# Exploring a minibinder for a Gluconobacter protein

The target is a Secretin/TonB short N-terminal domain-containing protein from Gluconobacter, possibly just one domain of it. Its binding site combines a strand with neighboring helices and loops.

Target sequence: MLLVGMVSPTSAHAPQGMLSCETEKQPVNIPSMPLARAIEILSRQTGCPVLIDPILMDGRTSAAVKGAYTPQVALLHLFGSVHIDVTATVSGLSVSPLDAAALTSGDTRSGLRSAP

Starting minibinder, 73 residues: SSRFRMLIAIFGDIIEIIVFDKKTGEVFVFPGKEGESLYDLKERFLKYLKENPNEFSKEEIDYIEYVLRNILQ

Here is the predicted structure of the unmutated complex.
Amino acid sequence: MLLVGMVSPTSAHAPQGMLSCETEKQPVNIPSMPLARAIEILSRQTGCPVLIDPILMDGRTSAAVKGAYTPQVALLHLFGSVHIDVTATVSGLSVSPLDAAALTSGDTRSGLRSAP
Amino acid sequence: SSRFRMLIAIFGDIIEIIVFDKKTGEVFVFPGKEGESLYDLKERFLKYLKENPNEFSKEEIDYIEYVLRNILQ
């Protein structure tokens, strides 16, 4: 088996570029349109899945996005002035209210669940 | 409704509507067809509910129909 000394058990390929959804800029040219459609176009172009609460898409028209952006930043710009947070996860780009990123471990430690 | 939650997952040409039952922890996924728009997907899900009422409680049907008709216009 030493003929495979170059084969490392740690040589796992992470083929998904979820990091690339945060770090790799690409040209984006999506005109203003219904927000759901704009997100479909961005996700198809970038290969980055998007998870979103339907209330954030309710009747909204996207801002136009033209320029070199990472997928994460492009998605943020599609929402224009809406107060949201875009987080890269292993499942894709998660869109949540601005407070959702604070719900990871720190806010849970705060124990603020006493309110319904 | 505080019992149920819906998320839209968009990946490539596929859109899925995901419904969570917070009380039971159950998750229901209604998958889109390749290239199907969100509008067509929601209309098809509404039809599915009418054709398969036994798969859902009344409370769950009321929630899903409310979101699809009033939130996802």
């Amino acid at each position: 088996m030493l003929l495979v000394g170059m084969v490392s058990p740690t040589s796992a390929h992470a083929p998904q570029g979820m990091l690339s959804c945060e770090t790799e800029k690409q040209p984006v040219n999506i005109p203003s349109m219904p927000l759901a459609r704009a997100i479909e176009i961005l996700s198809r172009q970038t290969g980055c899945p998007v998870l979103i609460d339907p209330i954030l898409m309710d009747g909204r028209t996207s801002a136009a996005v033209k320029g070199a952006y990472t997928p994460q930043v492009a998605l943020l710009h599609l929402f224009g002035s809406v107060h949201i947070d875009v987080t890269a996860t292993v499942s894709g780009l998660s869109v949540s209210p601005l407070d959702a990123a604070a719900l990871t471990s720190g806010d849970t430690r705060s124990g603020l669940r006493s309110a319904p | 409704s505080s019992r149920f939650r819906m998320l839209i997952a968009i990946f490539g040409d596929i859109i899925e509507i995901i419904v969570f039952d917070k009380k039971t922890g159950e998750v229901f996924v209604f998958p889109g067809k390749e290239g199907e728009s969100l509008y067509d997907l929601k209309e098809r899900f509404l039809k599915y509910l009418k054709e398969n009422p036994n798969e859902f409680s009344k409370e769950e049907i009321d929630y899903i129909e409310y979101v699809l008709r009033n939130i996802l216009q």

The binder's first strand pairs with target Val50 and Ile52 through backbone hydrogen bonds. Target Ile39, Glu40, Ser43 and Arg44 lie toward one end of this pairing, and Asp53, Pro54, Ile55, Met57 and Asp58 toward the other.

Each trial makes substitutions in the running best binder and is compared with it. All structures and binding changes are computed, not measured.

## Trial 1: Lysine in place of Asp13

Binder Asp13, in a loop, forms a salt bridge with target Arg44. What does lysine here do to the interaction?

Prediction: Nothing notable; the interaction holds. Lys13 hardly reaches target Arg44, so the bridge seems dispensable. The starting design remains the running best.

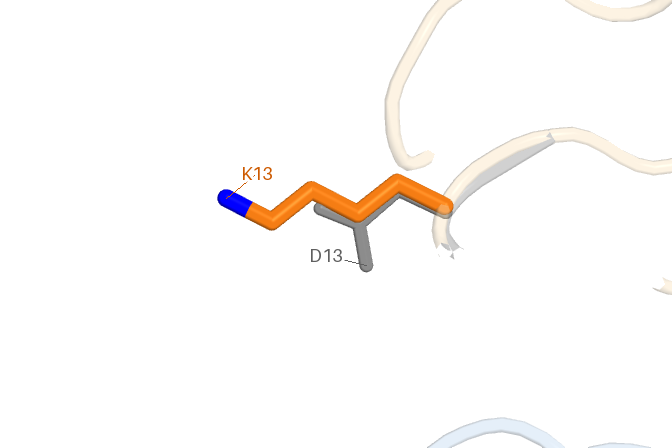
Lysine (orange) in place of Asp13 (gray), with no target residue (otherwise blue) near enough to draw. Here and below, any dashes link polar atoms that lie close in one sampled model; a bond that most other predictions lack is treated as absent in the text.

## Trial 2: Threonine in place of Ile8, tryptophan in place of Ile10, glutamate in place of Leu38

On the first strand, Ile8 rests against target Ile52 and Pro54, and Ile10 against target Ile39 and Glu40. Binder helix residue Leu38 grazes target Ala36 and Met57. Does binding drop?

Prediction: Yes, steeply, and no reliable bound arrangement emerges. Added polarity or tryptophan's bulk may spoil the nonpolar packing.

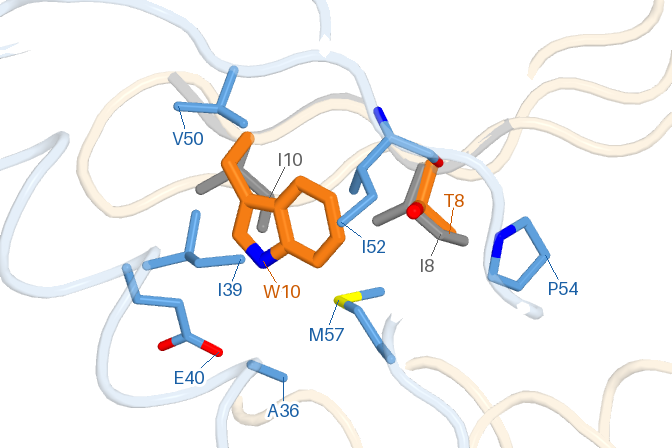
Tryptophan in place of Ile10 and threonine in place of Ile8, overlaid on the earlier pose near target Ile39 and Ile52.

## Trial 3: Phenylalanine in place of Ile8, aspartate in place of Gly12, glutamate in place of Pro53

Ile8 touches target Ile52 and Pro54. In the binder's loops, Gly12's backbone hydrogen-bonds to target Ser43, while Pro53 has no steady partner. Do these substitutions sacrifice binding strength?

Prediction: Yes, strength is sacrificed. Phe8 meets target Pro54 and Met57, and Asp12 bonds to target Arg44, but binder Ile10 loses its packing against target Ile39 and Glu40. Replacing the flexible glycine may disturb the adjoining strand.

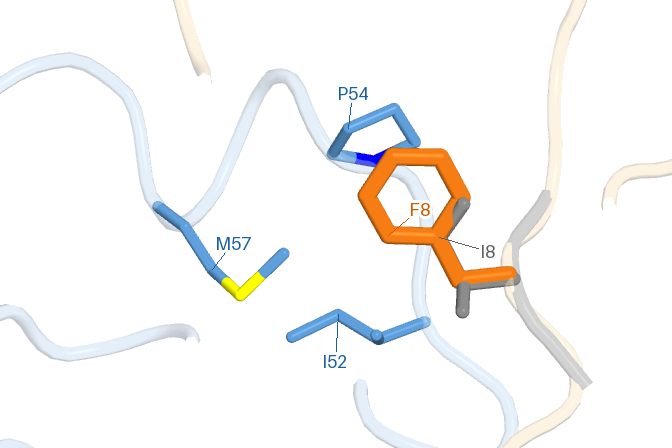
Phenylalanine in place of Ile8, beside target Ile52, Pro54 and Met57.

## Trial 4: Isoleucine in place of Ala9, phenylalanine in place of Val67, tyrosine in place of Ile71

Strand residue Ala9 brushes target Val50 and Leu51. Val67 and Ile71, on the binder's second helix, cover target Pro54. Should you worry about binding?

Prediction: Yes, it should worsen greatly, and the binder cannot be placed with confidence. All three side chains grow, so crowding is plausible.

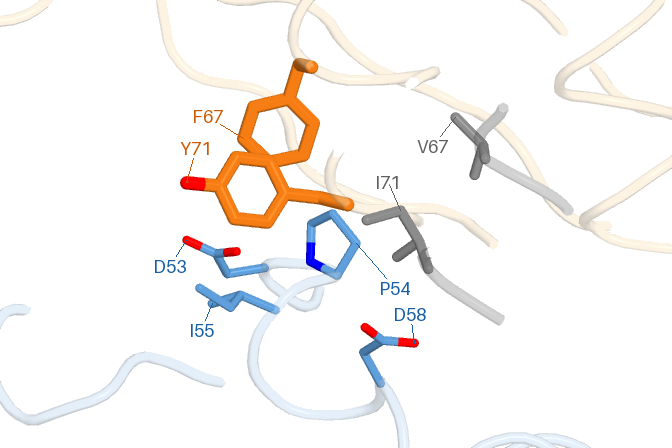
Tyrosine in place of Ile71 and phenylalanine in place of Val67, near target Pro54 and Ile55.

## Trial 5: Threonine in place of Ile8, aspartate in place of Ile10, asparagine in place of Gly12

The two isoleucines pair with the target strand, and Gly12 bonds to target Ser43. Does this variant weaken or strengthen the association?

Prediction: It weakens it severely, leaving no dependable pose. Polar side chains probably suit the nonpolar surface along this strand poorly.

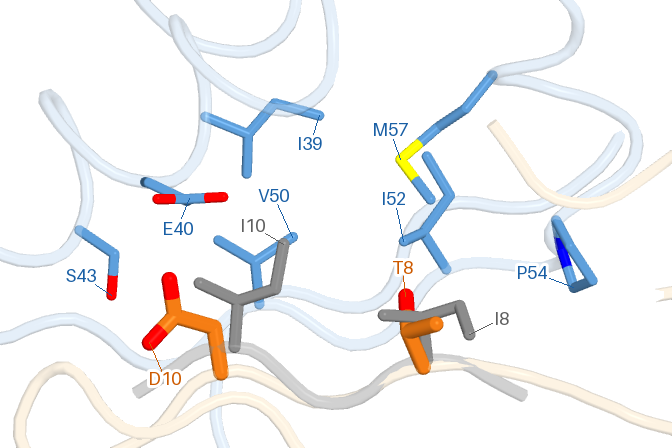
Aspartate in place of Ile10 and threonine in place of Ile8, overlaid on the earlier pose near target Val50 and Ile52.

## Trial 6: Glycine in place of Asp13, glutamine in place of Leu38, serine in place of Asn54

Asp13 bridges to target Arg44, Leu38 skims target Ala36 and Met57, and loop residue Asn54 makes no lasting contact. What affinity change would you expect?

Prediction: A large decrease. The complex becomes uncertain, and the old contacts do not reveal which substitution is responsible.

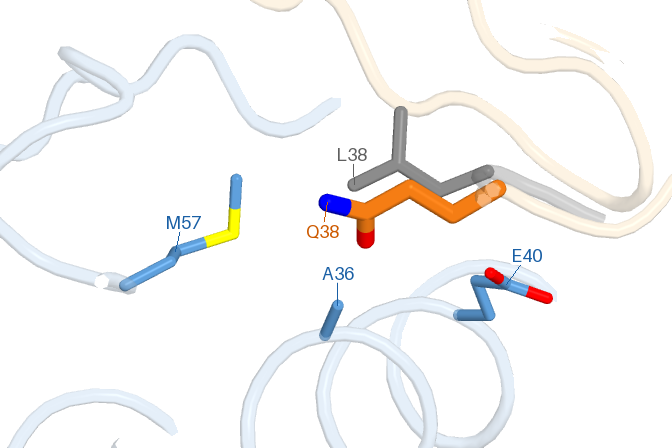
Glutamine in place of Leu38, overlaid on the earlier pose near target Ala36, Glu40 and Met57.

## Trial 7: Valine in place of Ile10, aspartate in place of Gly12, histidine in place of Leu72

Ile10 contacts target Ile39 and Glu40, Gly12 bonds to target Ser43, and Leu72, near the binder's end, leans on target Pro54. What happens to the interaction?

Prediction: It loosens. Val10 keeps isoleucine's contacts, but Asp12 loses the hydrogen bond and His72 leaves the proline, making those two likelier causes.

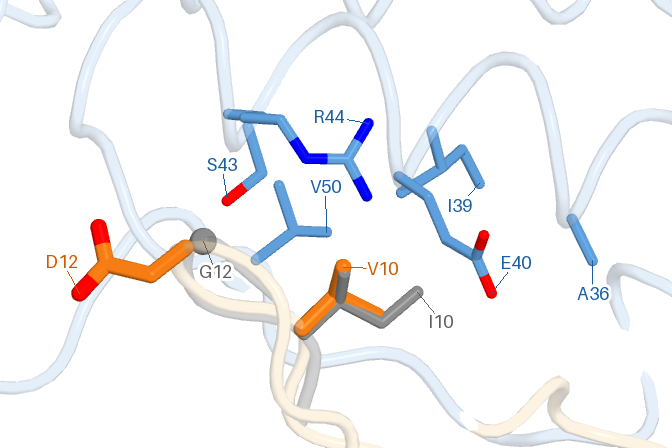
Valine in place of Ile10 and aspartate in place of Gly12, near target Ile39, Glu40 and Ser43.

## Trial 8: Tyrosine in place of Ile15

Ile15, on the second strand, lies against target Glu40. Does binding drop with tyrosine?

Prediction: No, it climbs, and this becomes the running best. Tyr15 only grazes target Ala36 and Glu40, so the contacts leave the gain unexplained.

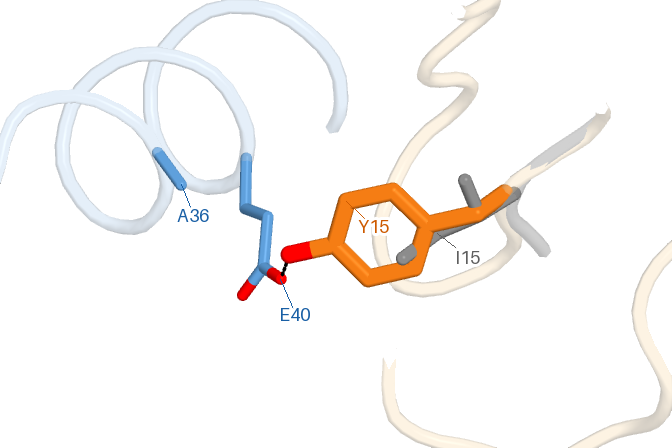
Tyrosine in place of Ile15, beside target Ala36 and Glu40.

## Trial 9: Valine in place of Ile18

Ile18, also on the second strand, just reaches target Leu51. Does shortening it sacrifice strength?

Prediction: No, strength is preserved. Val18 makes no steady contact, suggesting a peripheral position, while binder Gln73 now meets target Asp58. The substitution is not kept.

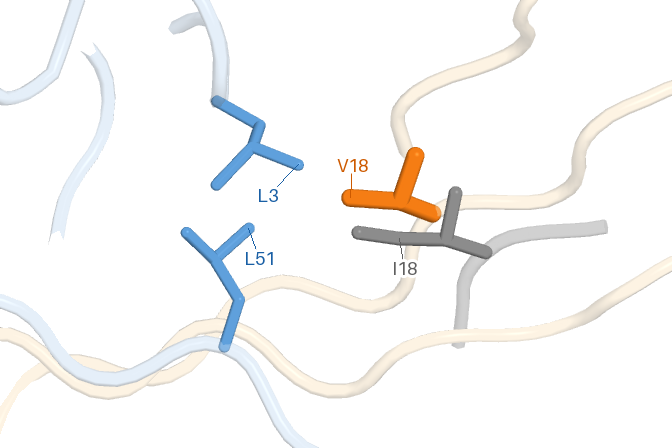
Valine in place of Ile18, near target Leu3 and Leu51.

## Trial 10: Arginine in place of Ile10

In the running best, Ile10 nestles among target Ile39, Glu40 and Met57. Is arginine a reason to worry?

Prediction: Yes, binding should be far worse, with no trustworthy pose. A long, charged side chain apparently cannot replace compact nonpolar packing here, despite the nearby glutamate.

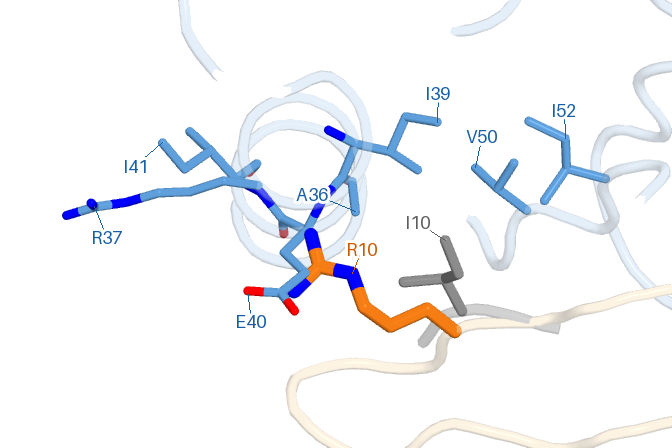
Arginine in place of Ile10, overlaid on the earlier pose near target Ile39, Glu40 and Val50.

## Trial 11: Methionine in place of Ile8, leucine in place of Phe28, isoleucine in place of Gln73

Ile8 touches target Pro54, third-strand Phe28 lies along target Arg113 to Ala115, and terminal Gln73 brushes target Asp58. Does the association weaken or strengthen?

Prediction: It weakens sharply, and the binder's placement is unclear. All the replacements are nonpolar, so shape may matter as well as greasiness.

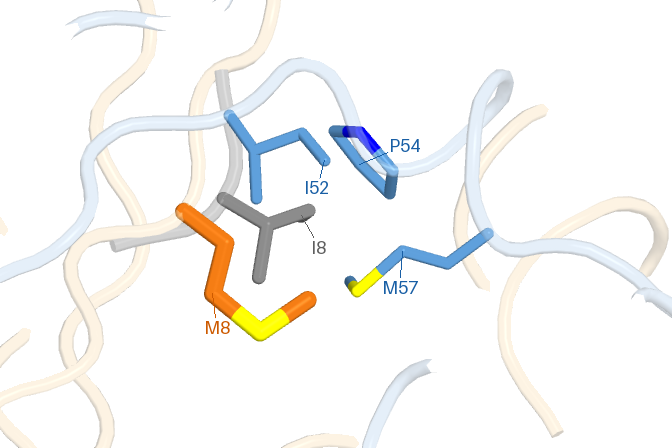
Methionine in place of Ile8, beside target Ile52, Pro54 and Met57.

## Trial 12: Valine in place of Met6, methionine in place of Ile8, histidine in place of Ile10

Along the first strand, Met6 and Ile8 touch target Pro54, and Ile10 meets target Ile39, Glu40 and Met57. What is the expected affinity change?

Prediction: A large decrease, without a convincing complex. Histidine's polar ring may fit poorly, though the other substitutions could contribute.

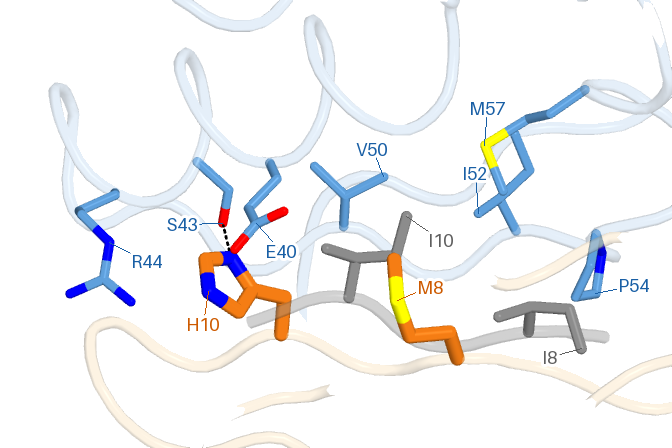
Histidine in place of Ile10 and methionine in place of Ile8, near target Glu40, Ile52 and Pro54.

## Trial 13: Tyrosine in place of Ile8, isoleucine in place of Tyr15, tyrosine in place of Lys22

Ile8 sits against target Pro54, Tyr15 skims target Ala36 and Glu40, and loop residue Lys22 has no steady partner. What do these substitutions do to the interaction?

Prediction: They tighten it, and all three enter the running best. Tyr8 keeps the strand pairing, contacts target Ile52, Pro54, Met57 and Asp58, and hydrogen-bonds to that aspartate, which also gains a salt bridge from binder Lys42. Ile15 again lies against target Glu40, and Tyr22 grazes target Asp107. Tyr8's hydroxyl-tipped ring plausibly suits a nonpolar patch with an acidic rim, although its effect is not isolated.

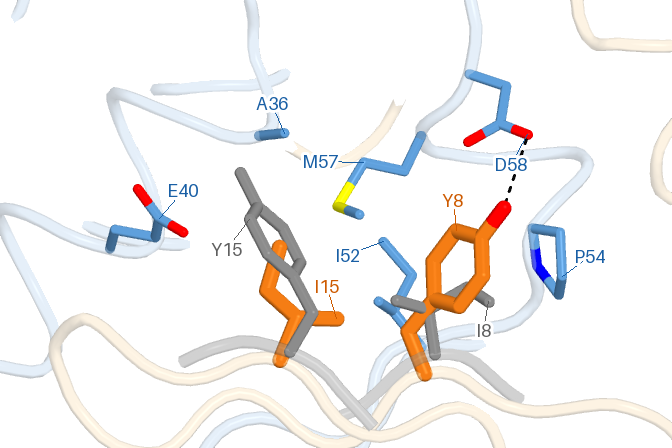
Tyrosine in place of Ile8 and isoleucine in place of Tyr15, near target Glu40, Pro54 and Asp58.

## Trial 14: Glycine in place of Asp13

Asp13 now makes only glancing contact with target Glu40 and Arg44. Does binding drop without its side chain?

Prediction: Yes, it drops. Gly13 has the same faint contacts, so they offer no explanation.

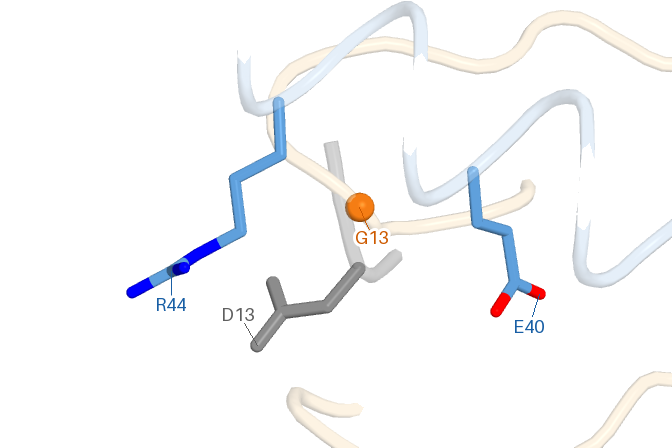
Glycine in place of Asp13, near target Glu40 and Arg44.

## Trial 15: Valine in place of Leu7, serine in place of Gly12 and of Val27

First-strand Leu7 touches target Asp53, Gly12 bonds to target Ser43, and third-strand Val27 rests on target Leu112. Is binding strength sacrificed?

Prediction: Yes, heavily. The binder shifts, with Val7 meeting target Leu51 and Leu103, Ser12 bonding to target Arg44, and Ser27 to target Gly111. Binder Tyr8 loses its hold on target Asp58 and its packing against target Ile52, which may account for the cost.

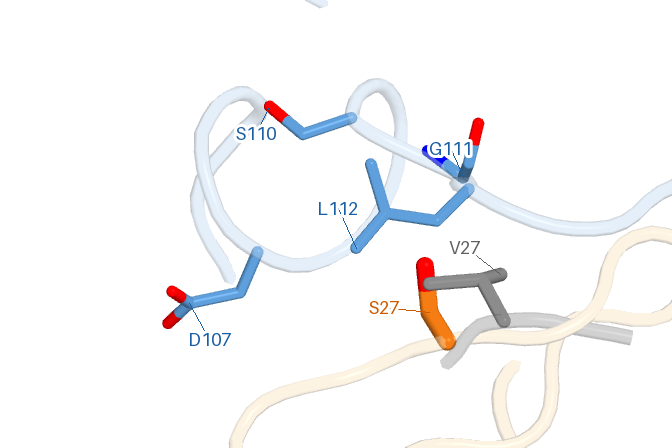
Serine in place of Val27, near target Gly111 and Leu112.

## Trial 16: Arginine in place of Tyr22, alanine in place of Val27, histidine in place of Tyr48

Tyr22 brushes target Asp107, Val27 touches target Leu112, and first-helix Tyr48 covers target Ala115 and Pro116. Should you fear for binding?

Prediction: No, it seems unaffected, and the running best stays. Arg22 forms a salt bridge with target Asp107, while Ala27 and His48 give up packing. These effects may cancel, or the target's tail may contribute little.

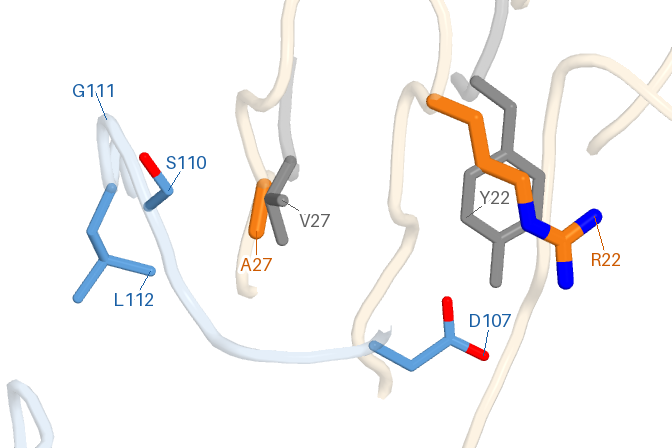
Alanine in place of Val27 and arginine in place of Tyr22, near target Asp107 and Leu112.

## Trial 17: Glycine in place of Asp13, glutamine in place of Glu16, tyrosine in place of Asn70

Asp13 skims target Glu40 and Arg44, while second-strand Glu16 and second-helix Asn70 lack steady contacts. Does this variant weaken or strengthen the association?

Prediction: It strengthens it, and all three substitutions carry forward. Gly13's backbone bonds to target Ser43 and Arg44, as binder Gly12 lets go of that serine. Binder Glu34 gains a salt bridge with target Arg44, and binder Leu7 and Leu72 pick up target Leu51 and Ile55, respectively. Glycine alone hurts in trial 14, so Gln16, Tyr70 or both probably help indirectly, as neither steadily touches the target.

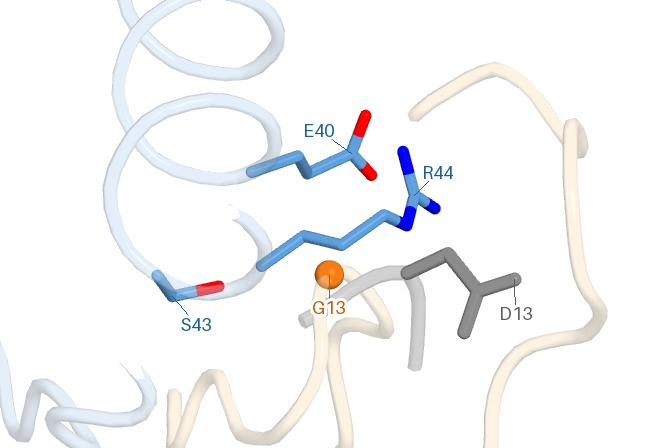
Glycine in place of Asp13, beside target Glu40, Ser43 and Arg44.

## Trial 18: Threonine in place of Ile10 and of Leu72, asparagine in place of Gly13

Ile10 contacts target Ile39, Glu40 and Val50, Gly13 bonds to target Ser43 and Arg44, and Leu72 covers target Pro54, Ile55 and Asp58. How should affinity change?

Prediction: It decreases greatly, and no credible pose remains. Smaller, polar threonines probably weaken both packing sites, and asparagine may constrain the loop.

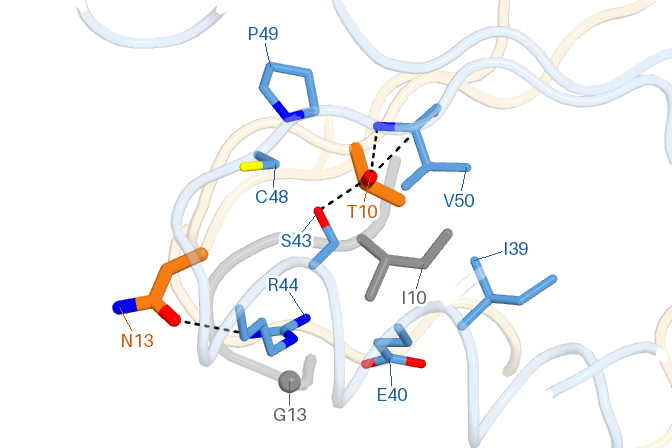
Threonine in place of Ile10 and asparagine in place of Gly13, near target Ile39, Ser43 and Arg44.

## Trial 19: Leucine in place of Tyr8, isoleucine in place of Ala9, serine in place of Leu72

Tyr8 and Leu72 both engage target Pro54 and Asp58, while Ala9 grazes target Val50 and Leu51. What becomes of the interaction?

Prediction: It loosens drastically. Leu8 keeps the strand pairing but misses target Met57 and Asp58, and Ser72 gives up leucine's packing. These losses likely outweigh Ile9's closer contact with target Leu51.

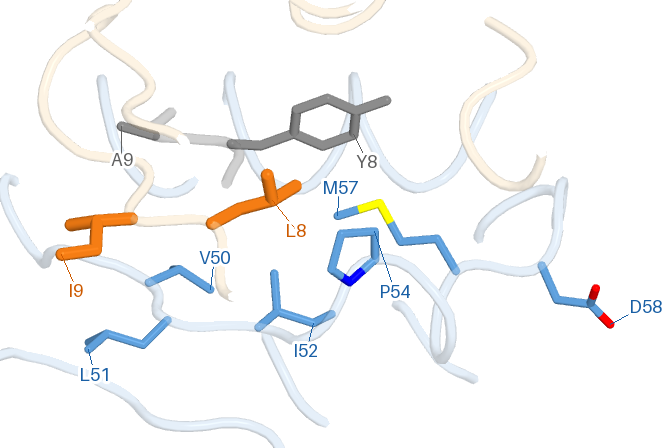
Leucine in place of Tyr8 and isoleucine in place of Ala9, near target Leu51, Pro54 and Asp58.

## The overall best and the target's preferences

The best design comes from trial 17 and is predicted to bind far better than the start, through a confidently modelled interface. Its new residues are Tyr8, Gly13, Gln16, Tyr22 and Tyr70.

Final sequence: SSRFRMLYAIFGGIIQIIVFDYKTGEVFVFPGKEGESLYDLKERFLKYLKENPNEFSKEEIDYIEYVLRYILQ

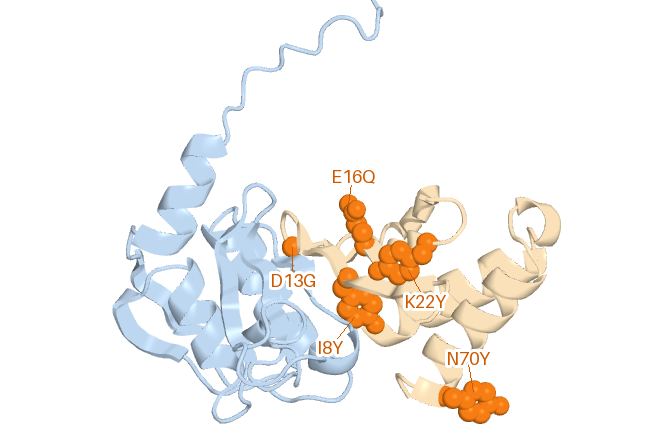
The final complex, with the target pale blue, the binder pale orange and side chains that differ from the start as orange spheres.

The predictions favor a binder strand paired with target Val50 and Ile52, carrying a branched nonpolar residue at position 10 and a tyrosine at position 8 that reaches target Asp58. Nonpolar binder residues surround this core: Met6 and Leu72 on target Pro54, Leu7 on target Leu51, and Phe11 on target Pro49. Binder Arg5, Glu34 and Lys42 complement target Asp53, Arg44 and Asp58, respectively. Glycine is favored at binder position 12, but at 13 only alongside other substitutions.

The predictions argue most directly against arginine at binder position 10. Combined substitutions also caution against other polar or bulky residues there, polar residues at 72, and enlarging positions 9, 67 and 71 together.